# Varying a nanobody against a DUF3024 protein

The starting design was a 126-residue nanobody with no reliably predicted position on its target, a DUF3024 domain-containing protein from Paenibacillaceae. Binding was never measured; all structures and outcomes here were computed.

Target sequence: MDPFTIRRLGKLLDGYIDLKVPREVRASVRLKYAWDGDRLTLSEERPDYGSRQWTRTAIAQFRLERGIWSVYALDDDGEWSLVPSITPCPDFERQLERVELDREGVFWTSPALIN

Starting binder: EVQLVESGGGLVQPGGSLRLSCAASGRTSGLGVMAWYRQAPGKGRELVAGINDGGNAKYADSVKGRFTISRDNAKNTLYLQMNSLRPEDTAVYYCAALFLLGAYVVSLDEEAFDYWGQGTLVTVSS

Predicted structure:
């Protein structure tokens, strides 16, 4: 990924994260992104109070191929799968909006409770 | 910022019923888990029940079958229907809420909750 694209998308993502995560909870939840080649992974980080360390859960992965952004979510087996309702397109901002909308409920899922 | 305000506490005879409410205000989107805790005099605070934003609930063994937790996401309100009340249910009841993005599994540990109400007193006495 070229440095100009990394910087531009970084600014976009920083703005998205700033709006999505309330300031008062940032000691207990973080939304982060990381590049791996032409793949950008968006992850939630949250402290595990039992182990007293941060745990990371991947939420979405954006993959660029031939100028087209595809959006992946983790399936039940922990494998990345293309999200059917999100048609690949060249516009990363639109793909991020579709992740936020989450029509299929695969990115921002309701938590299972344990006690 | 989120504010939680409990109501519905009071004095009731054993076998009676009460319904507690917790109104959430402010930035309430993302409150993925809400819970009721209670604290009896001279004791630690303990979980009563928790519920996720999809309506799936967990209960402490001591209240199963007698208490029902529910939430109205449109009104940002958490409820606790308490039936067949016993003197040992006497406590201050607290509403708690946890902000989540997409966590798959959440422990109902007291330390995990981001927001707390000031509590409402329930007294069960003959």
């Amino acid at each position: 990924m070229d440095p100009f694209t990394i910087r531009r998308l970084g600014k976009l993502l920083d703005g998205y994260i700033d709006l999505k995560v309330p300031r008062e909870v940032r000691a207990s939840v973080r939304l982060k992104y990381a590049w791996d080649g032409d793949r950008l992974t968006l992850s939630e980080e949250r402290p595990d109070y039992g182990s007293r360390q941060w745990t990371r859960t991947a939420i979405a992965q954006f993959r660029l191929e031939r100028g087209i952004w595809s959006v992946y979510a983790l399936d039940d087996d922990g494998e990345w799968s293309l999200v059917p309702s999100i048609t690949p397109c060249p516009d990363f901002e639109r793909q991020l909006e579709r992740v936020e909308l989450d029509r299929e409920g695969v990115f921002w899922t309701s938590p299972a409770l344990i006690n | 910022e989120v504010q939680l305000v409990e109501s519905g506490g009071g004095l009731v005879q054993p076998g009676g019923s009460l319904r507690l409410s917790c109104a959430a205000s402010g930035r309430t989107s993302g409150l993925g888990v809400m819970a009721w805790y209670r604290q009896a005099p001279g004791k630690g605070r303990e979980l009563v029940a928790g519920i996720n934003d999809g309506g799936n609930a967990k209960y402490a063994d001591s209240v199963k079958g007698r208490f029902t937790i529910s939430r109205d996401n449109a009104k940002n309100t958490l409820y606790l229907q308490m039936n067949s009340l016993r003197p040992e249910d006497t406590a201050v009841y607290y509403c708690a809420a946890l902000f989540l993005l997409g966590a798959y599994v959440v422990s109902l540990d007291e330390e995990a909750f981001d927001y707390w109400g000031q509590g409402t007193l329930v007294t069960v006495s003959s």

Numbering runs sequentially along each chain, without an antibody scheme. Each round mutated the parent, the best design up to that point, in its binding loops (CDR1 to CDR3).

## Round 1: Leu101Ile and Glu111Met

These mutations gave a binder likely on par with the parent, which was kept. They moved a hydrophobic branch and removed a negative charge in CDR3, but neither design settled clearly enough to assign contacts.

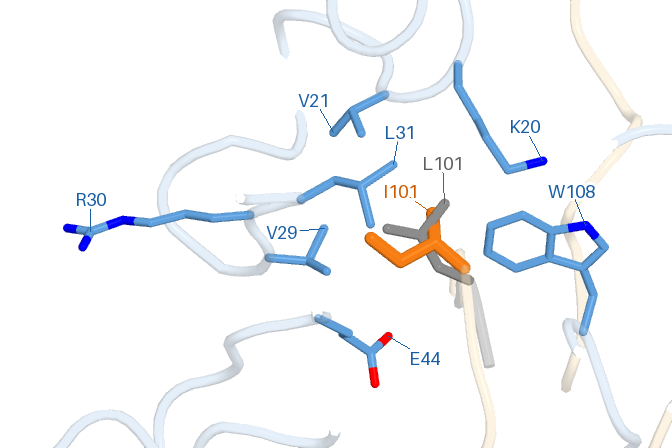
Binder Leu101Ile, old side chain gray and new orange, with target residues including Val21, Leu31 and Trp108 in blue. In every panel, a dashed line is a polar contact in that particular model; a bond that most other predictions lack is treated as absent in the text.

## Round 2: Lys58Trp and Phe99Val

Predicted target engagement was reduced, and the pair was dropped. CDR2 traded a positive charge for a bulky ring, while CDR3 lost a ring. With placement uncertain, the cause stayed unclear.

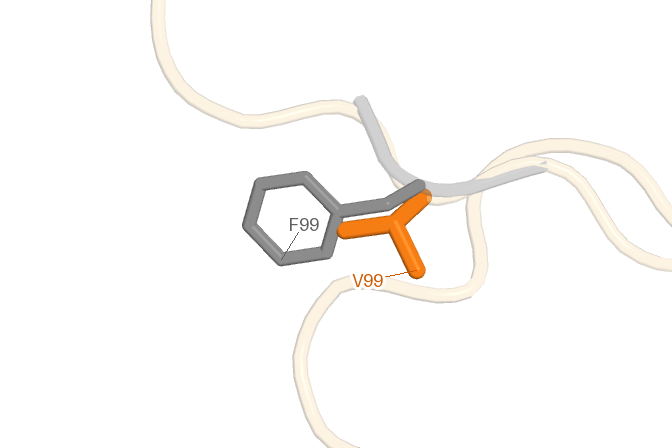
Binder Phe99Val, with the old binder superimposed on the new pose.

## Round 3: Gly50His and Leu101Phe

This variant was predicted to perform worse than the parent and was set aside. CDR2 and CDR3 each gained a ring, but there was no dependable pose to show whether either caused crowding.

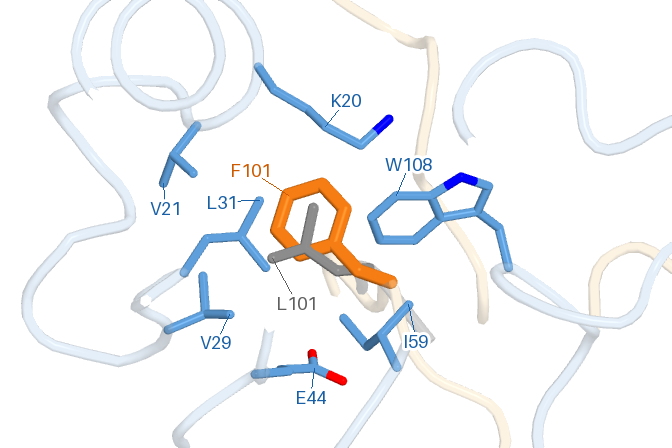
Binder Leu101Phe near target Val21, Leu31, Ile59 and Trp108.

## Round 4: Arg27Asn and Val33Gly

The modelled interaction was essentially unaffected, so the parent stayed. Shortening these CDR1 side chains removed a positive charge and a small hydrophobic group, and the binder's position remained unresolved.

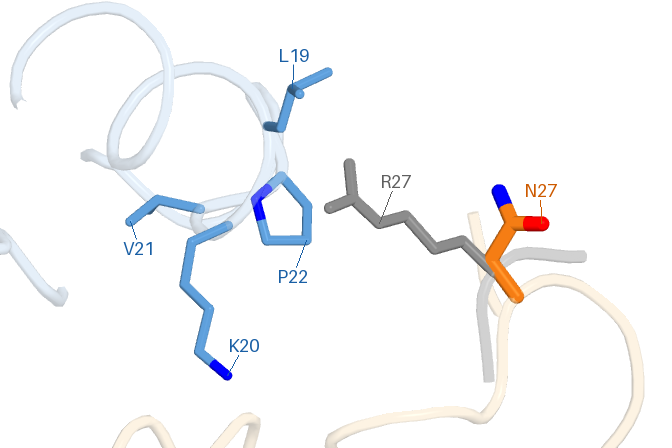
Binder Arg27Asn beside target Leu19, Lys20, Val21 and Pro22.

## Round 5: Gly50Leu and Leu101Glu

Predicted binding was impaired, and neither mutation was kept. Leucine added bulk to CDR2, and glutamate put a charge at a hydrophobic CDR3 position. No trustworthy contacts separated their effects.

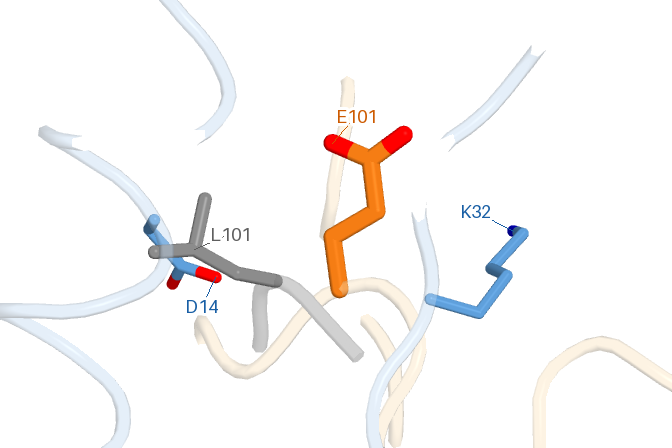
Binder Leu101Glu near target Asp14 and Lys32, with the old binder overlaid on the new pose.

## Round 6: Leu101Ile and Val106Trp

These CDR3 mutations compromised the expected affinity and were discarded. Ile101 had also appeared in the neutral first round, casting suspicion on the large Trp106, although that comparison involved another mutation and neither pose was reliable.

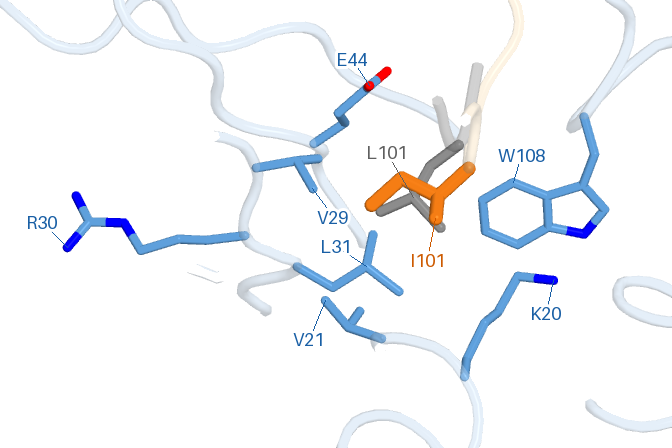
Binder Leu101Ile with target Val21, Val29, Leu31 and Glu44.

## Round 7: Leu101Gln and Val106Trp

This pair likely made a poorer binder, and the parent stood. Trp106 had now fared badly alongside both a hydrophobic and a polar residue at 101, which strengthened the suspicion without supplying a structural explanation.

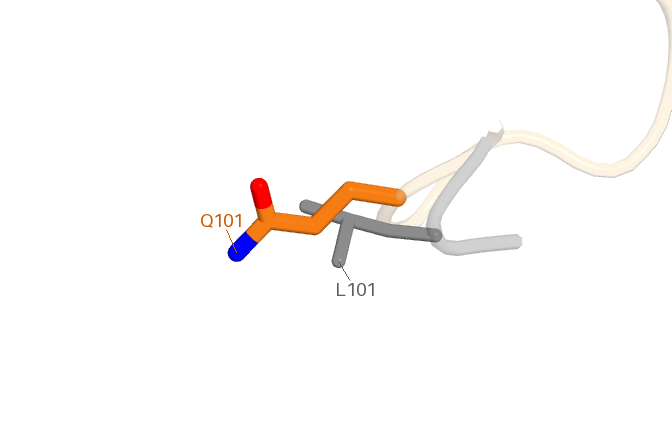
Binder Leu101Gln, with the old binder aligned to the new pose.

## Round 8: Gly50Phe and Leu101Val

Computed engagement fell, so the parent remained. Every replacement of binder Gly50 so far had accompanied a decline, perhaps because space there was limited. However, each came with a Leu101 mutation and an uncertain pose.

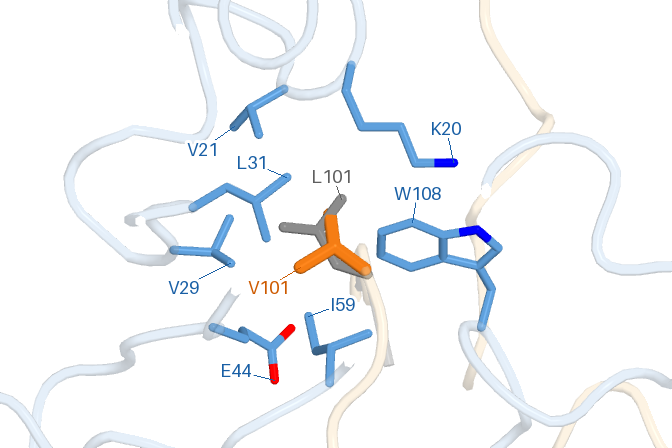
Binder Leu101Val near target Val21, Val29, Leu31 and Trp108.

## Round 9: Arg27Asn and Ala112Met

This variant performed on par with the parent in the predictions and was not adopted. Removing a CDR1 charge while lengthening a CDR3 side chain still left the interface undefined.

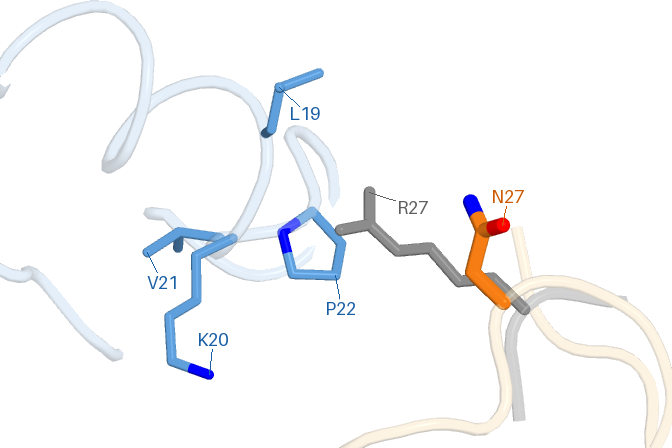
Binder Arg27Asn alongside target residues Leu19 to Pro22.

## Round 10: Ala103Trp and Tyr104Pro

The predicted interaction benefited, and this variant became the parent. Where no contacts could previously be assigned, CDR3 now had a defined seat. Binder Trp103 lay against target residues Glu44 to Arg46 and Thr55 to Thr57, with a backbone hydrogen bond to Glu44. Binder Pro104 touched target Thr57 and bonded backbone to backbone with target Ala112.

Proline restricts backbone motion and may have helped organize the loop, but this round could not divide the credit.

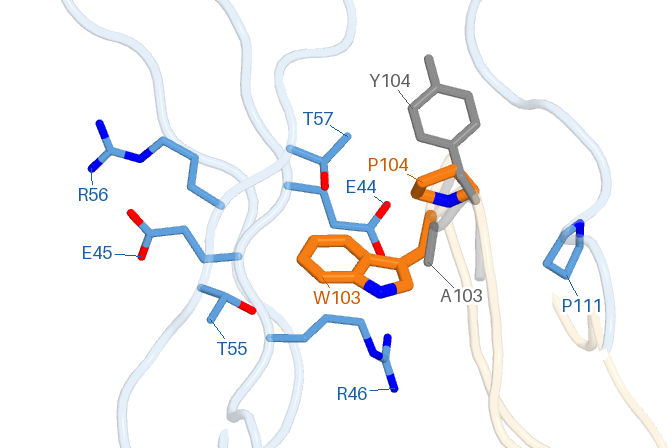
Binder Ala103Trp and Tyr104Pro with target Glu44, Arg46, Thr57 and Pro111.

## Round 11: Trp103Ala and Asp114Asn

Predicted binding improved, and both CDR3 mutations were carried forward. Restoring alanine gave up the tryptophan's packing but kept the backbone bond to target Glu44, so the ring was dispensable here. Binder Asn114, like the aspartate, touched target Val25 and hydrogen-bonded to Ser28; a neutral amide may be easier to accommodate beside valine.

Elsewhere, binder Leu101 gained packing against target Val21 and Val29 but lost its backbone bond to Glu44. Binder Glu111 formed a salt bridge with target Arg52, and binder Leu100 left target Arg46.

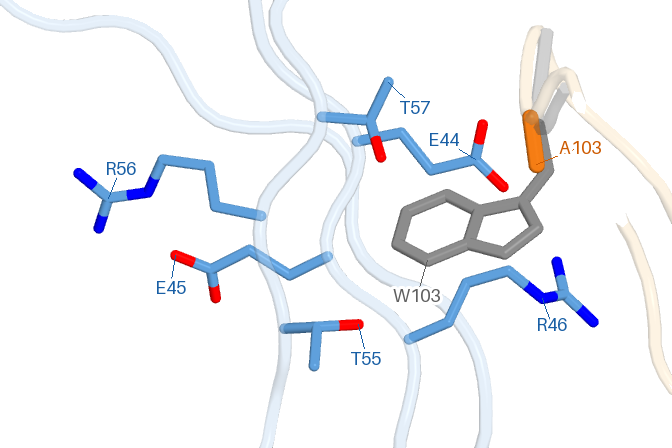
Binder Trp103Ala with target Glu44, Arg46, Thr55 and Thr57.

## Round 12: Phe99Leu and Ala112Ser

Expected affinity was severely compromised, and the pair was rejected. In CDR3, Phe99 had covered target Val21, Pro22, Val25 and Val29. Leucine reached only Pro22, although the backbone bond to target Arg46 survived. Binder Ala112 had rested on target Tyr49, which the more polar serine only grazed.

Binder Arg27 also lost its bond to target Lys20, and the Arg52 salt bridge broke, while binder Val33 gained contact with target Pro111. Uncovering the hydrophobic patch was a plausible cause, though not an isolated one.

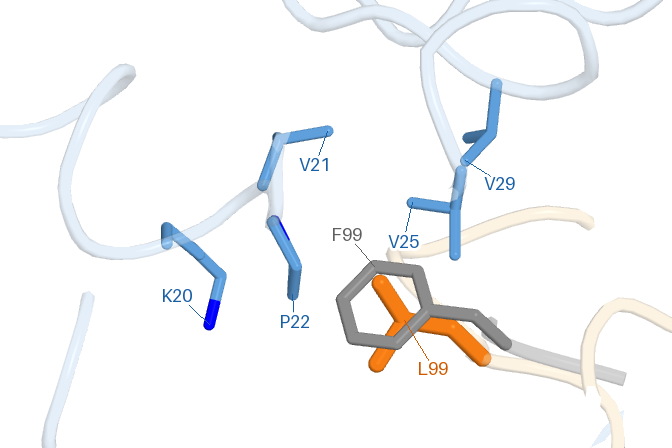
Binder Phe99Leu with target Val21, Pro22, Val25 and Val29.

## Round 13: Val105Ile and Asn114Met

These CDR3 mutations likely made a far poorer binder and were dropped. In the parent, Val105 met target Ile114, while Asn114 contacted target Val25 and Ser28. The variant could no longer be placed reliably. Isoleucine might have crowded its neighbour, and methionine lacks the amide that bonded to Ser28; either could have mattered.

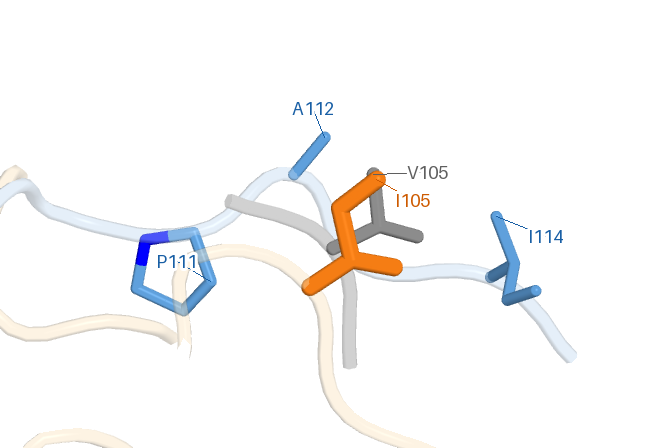
Binder Val105Ile near target Pro111, Ala112 and Ile114, with the variant overlaid on the parent's pose.

## Round 14: Pro104Val and Asn114His

Modelled engagement was comparable to that of the parent, which was retained. Binder Val104 preserved the packing on target Thr57 and the backbone bond with target Ala112. Binder His114, also capable of hydrogen bonding, kept the contacts with target Val25 and Ser28. The salt bridge to target Arg52 disappeared, suggesting it was not essential.

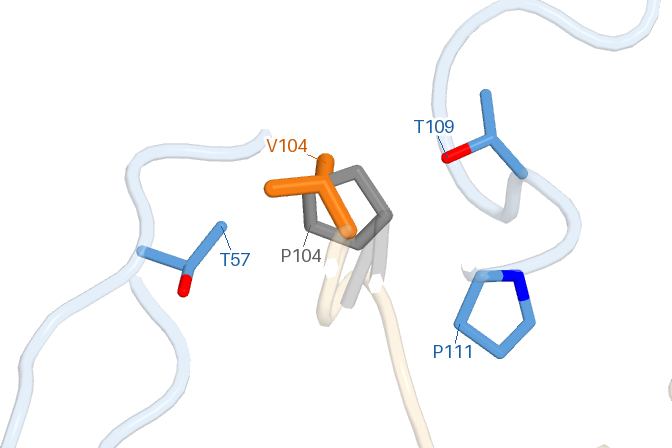
Binder Pro104Val with target Thr57, Thr109 and Pro111.

## Round 15: Ile51Val and Pro104Leu

This variant was predicted to perform worse and was set aside. CDR2 position 51 only brushed target Leu113 with either residue. Binder Leu104 kept the backbone bond but lost the packing on target Thr57, suggesting that compact proline and valine fitted better. An effect of Val51 within the nanobody remained possible.

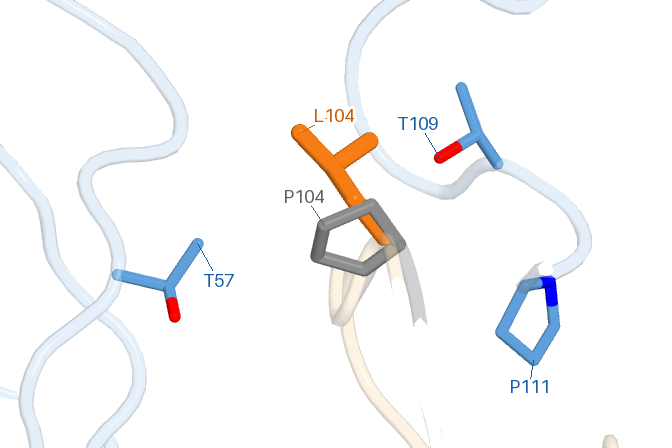
Binder Pro104Leu beside target Thr57, Thr109 and Pro111.

## Round 16: Tyr59Phe and Tyr115Ile

The computed interaction suffered, so the parent stayed. CDR2 position 59 lost only a marginal contact with target Asn115. In CDR3, Tyr115 had leaned on target Glu24 and Val25 and hydrogen-bonded to Glu24; isoleucine, with neither ring nor hydroxyl, kept only Val25.

Binder Val2 picked up contacts with target Glu24, apparently without compensating. Binder Arg27 lost its bond to target Lys20 and approached the like-charged target Arg26. Binder Leu101 also left target Val21, and the Arg52 salt bridge broke.

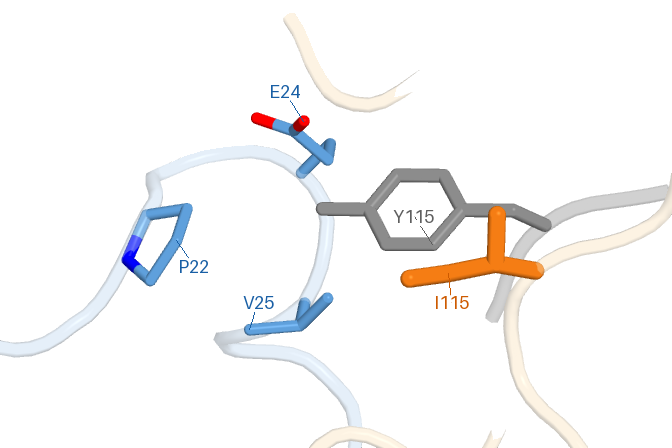
Binder Tyr115Ile with target Pro22, Glu24 and Val25.

## Round 17: Leu98Met and Leu100Val

Predicted binding was greatly improved, and both CDR3 mutations were kept. Their own contacts hardly changed: Met98 still only skimmed target Arg46, and Val100 still rested on target Pro111. Binder Leu101 regained its backbone bond to target Glu44, while binder Ser107 lost contact with target Ile114.

Flexible methionine and smaller valine may have let the loop settle better, but the contacts did not explain so large a gain.

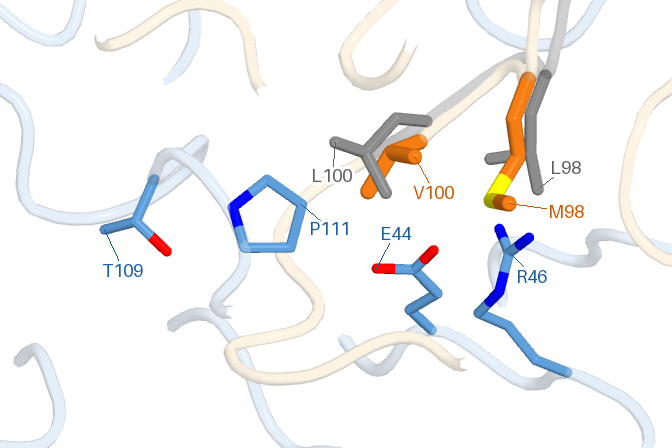
Binder Leu98Met and Leu100Val with target Glu44, Arg46, Thr109 and Pro111.

## The resulting design

The round 17 variant ranked best overall, far above the start and with a confidently predicted interface. It carried Leu98Met, Leu100Val, Tyr104Pro and Asp114Asn.

Final binder: EVQLVESGGGLVQPGGSLRLSCAASGRTSGLGVMAWYRQAPGKGRELVAGINDGGNAKYADSVKGRFTISRDNAKNTLYLQMNSLRPEDTAVYYCAAMFVLGAPVVSLDEEAFNYWGQGTLVTVSS

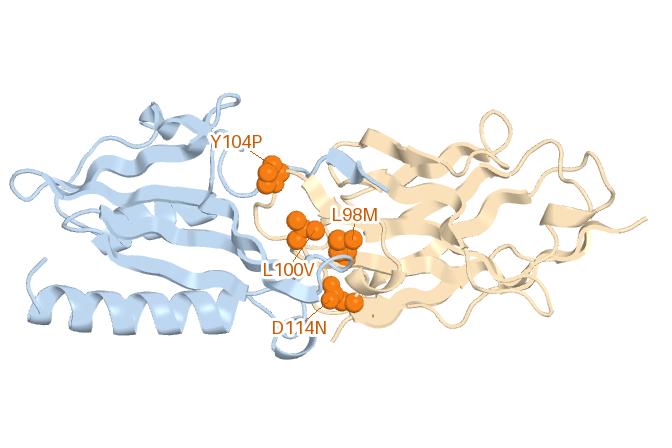
The final complex, target pale blue and binder pale orange, with side chains that differ from the start as orange spheres.

## What this target wants

The predictions favor an interface carried mainly by CDR3. Binder Phe99 supplies an aromatic ring for the target's Val21, Pro22, Val25 and Val29 patch, and hydrophobic Leu101 extends the coverage to target Leu31 and Trp108. At binder position 114, a neutral hydrogen-bonding side chain suits target Ser28, while tyrosine at 115 suits target Glu24. Small, nonpolar binder Ala112 fits against target Tyr49.

Backbone fit appears important too. Binder residues 101 to 103 bond to target Glu44, and residues 104, 106 and 108 pair with the backbone of target Ala112 and Ile114. Around these bonds, the predictions favor binder Met98 together with Val100, a compact proline or valine at 104, and valines at 105 and 106.

They argue against removing the binder's rings at 99 or 115, adding bulk at 50 or 104 to 106, and placing serine at 112 or methionine at 114. Because every round changed two residues, each of these preferences remains an inference.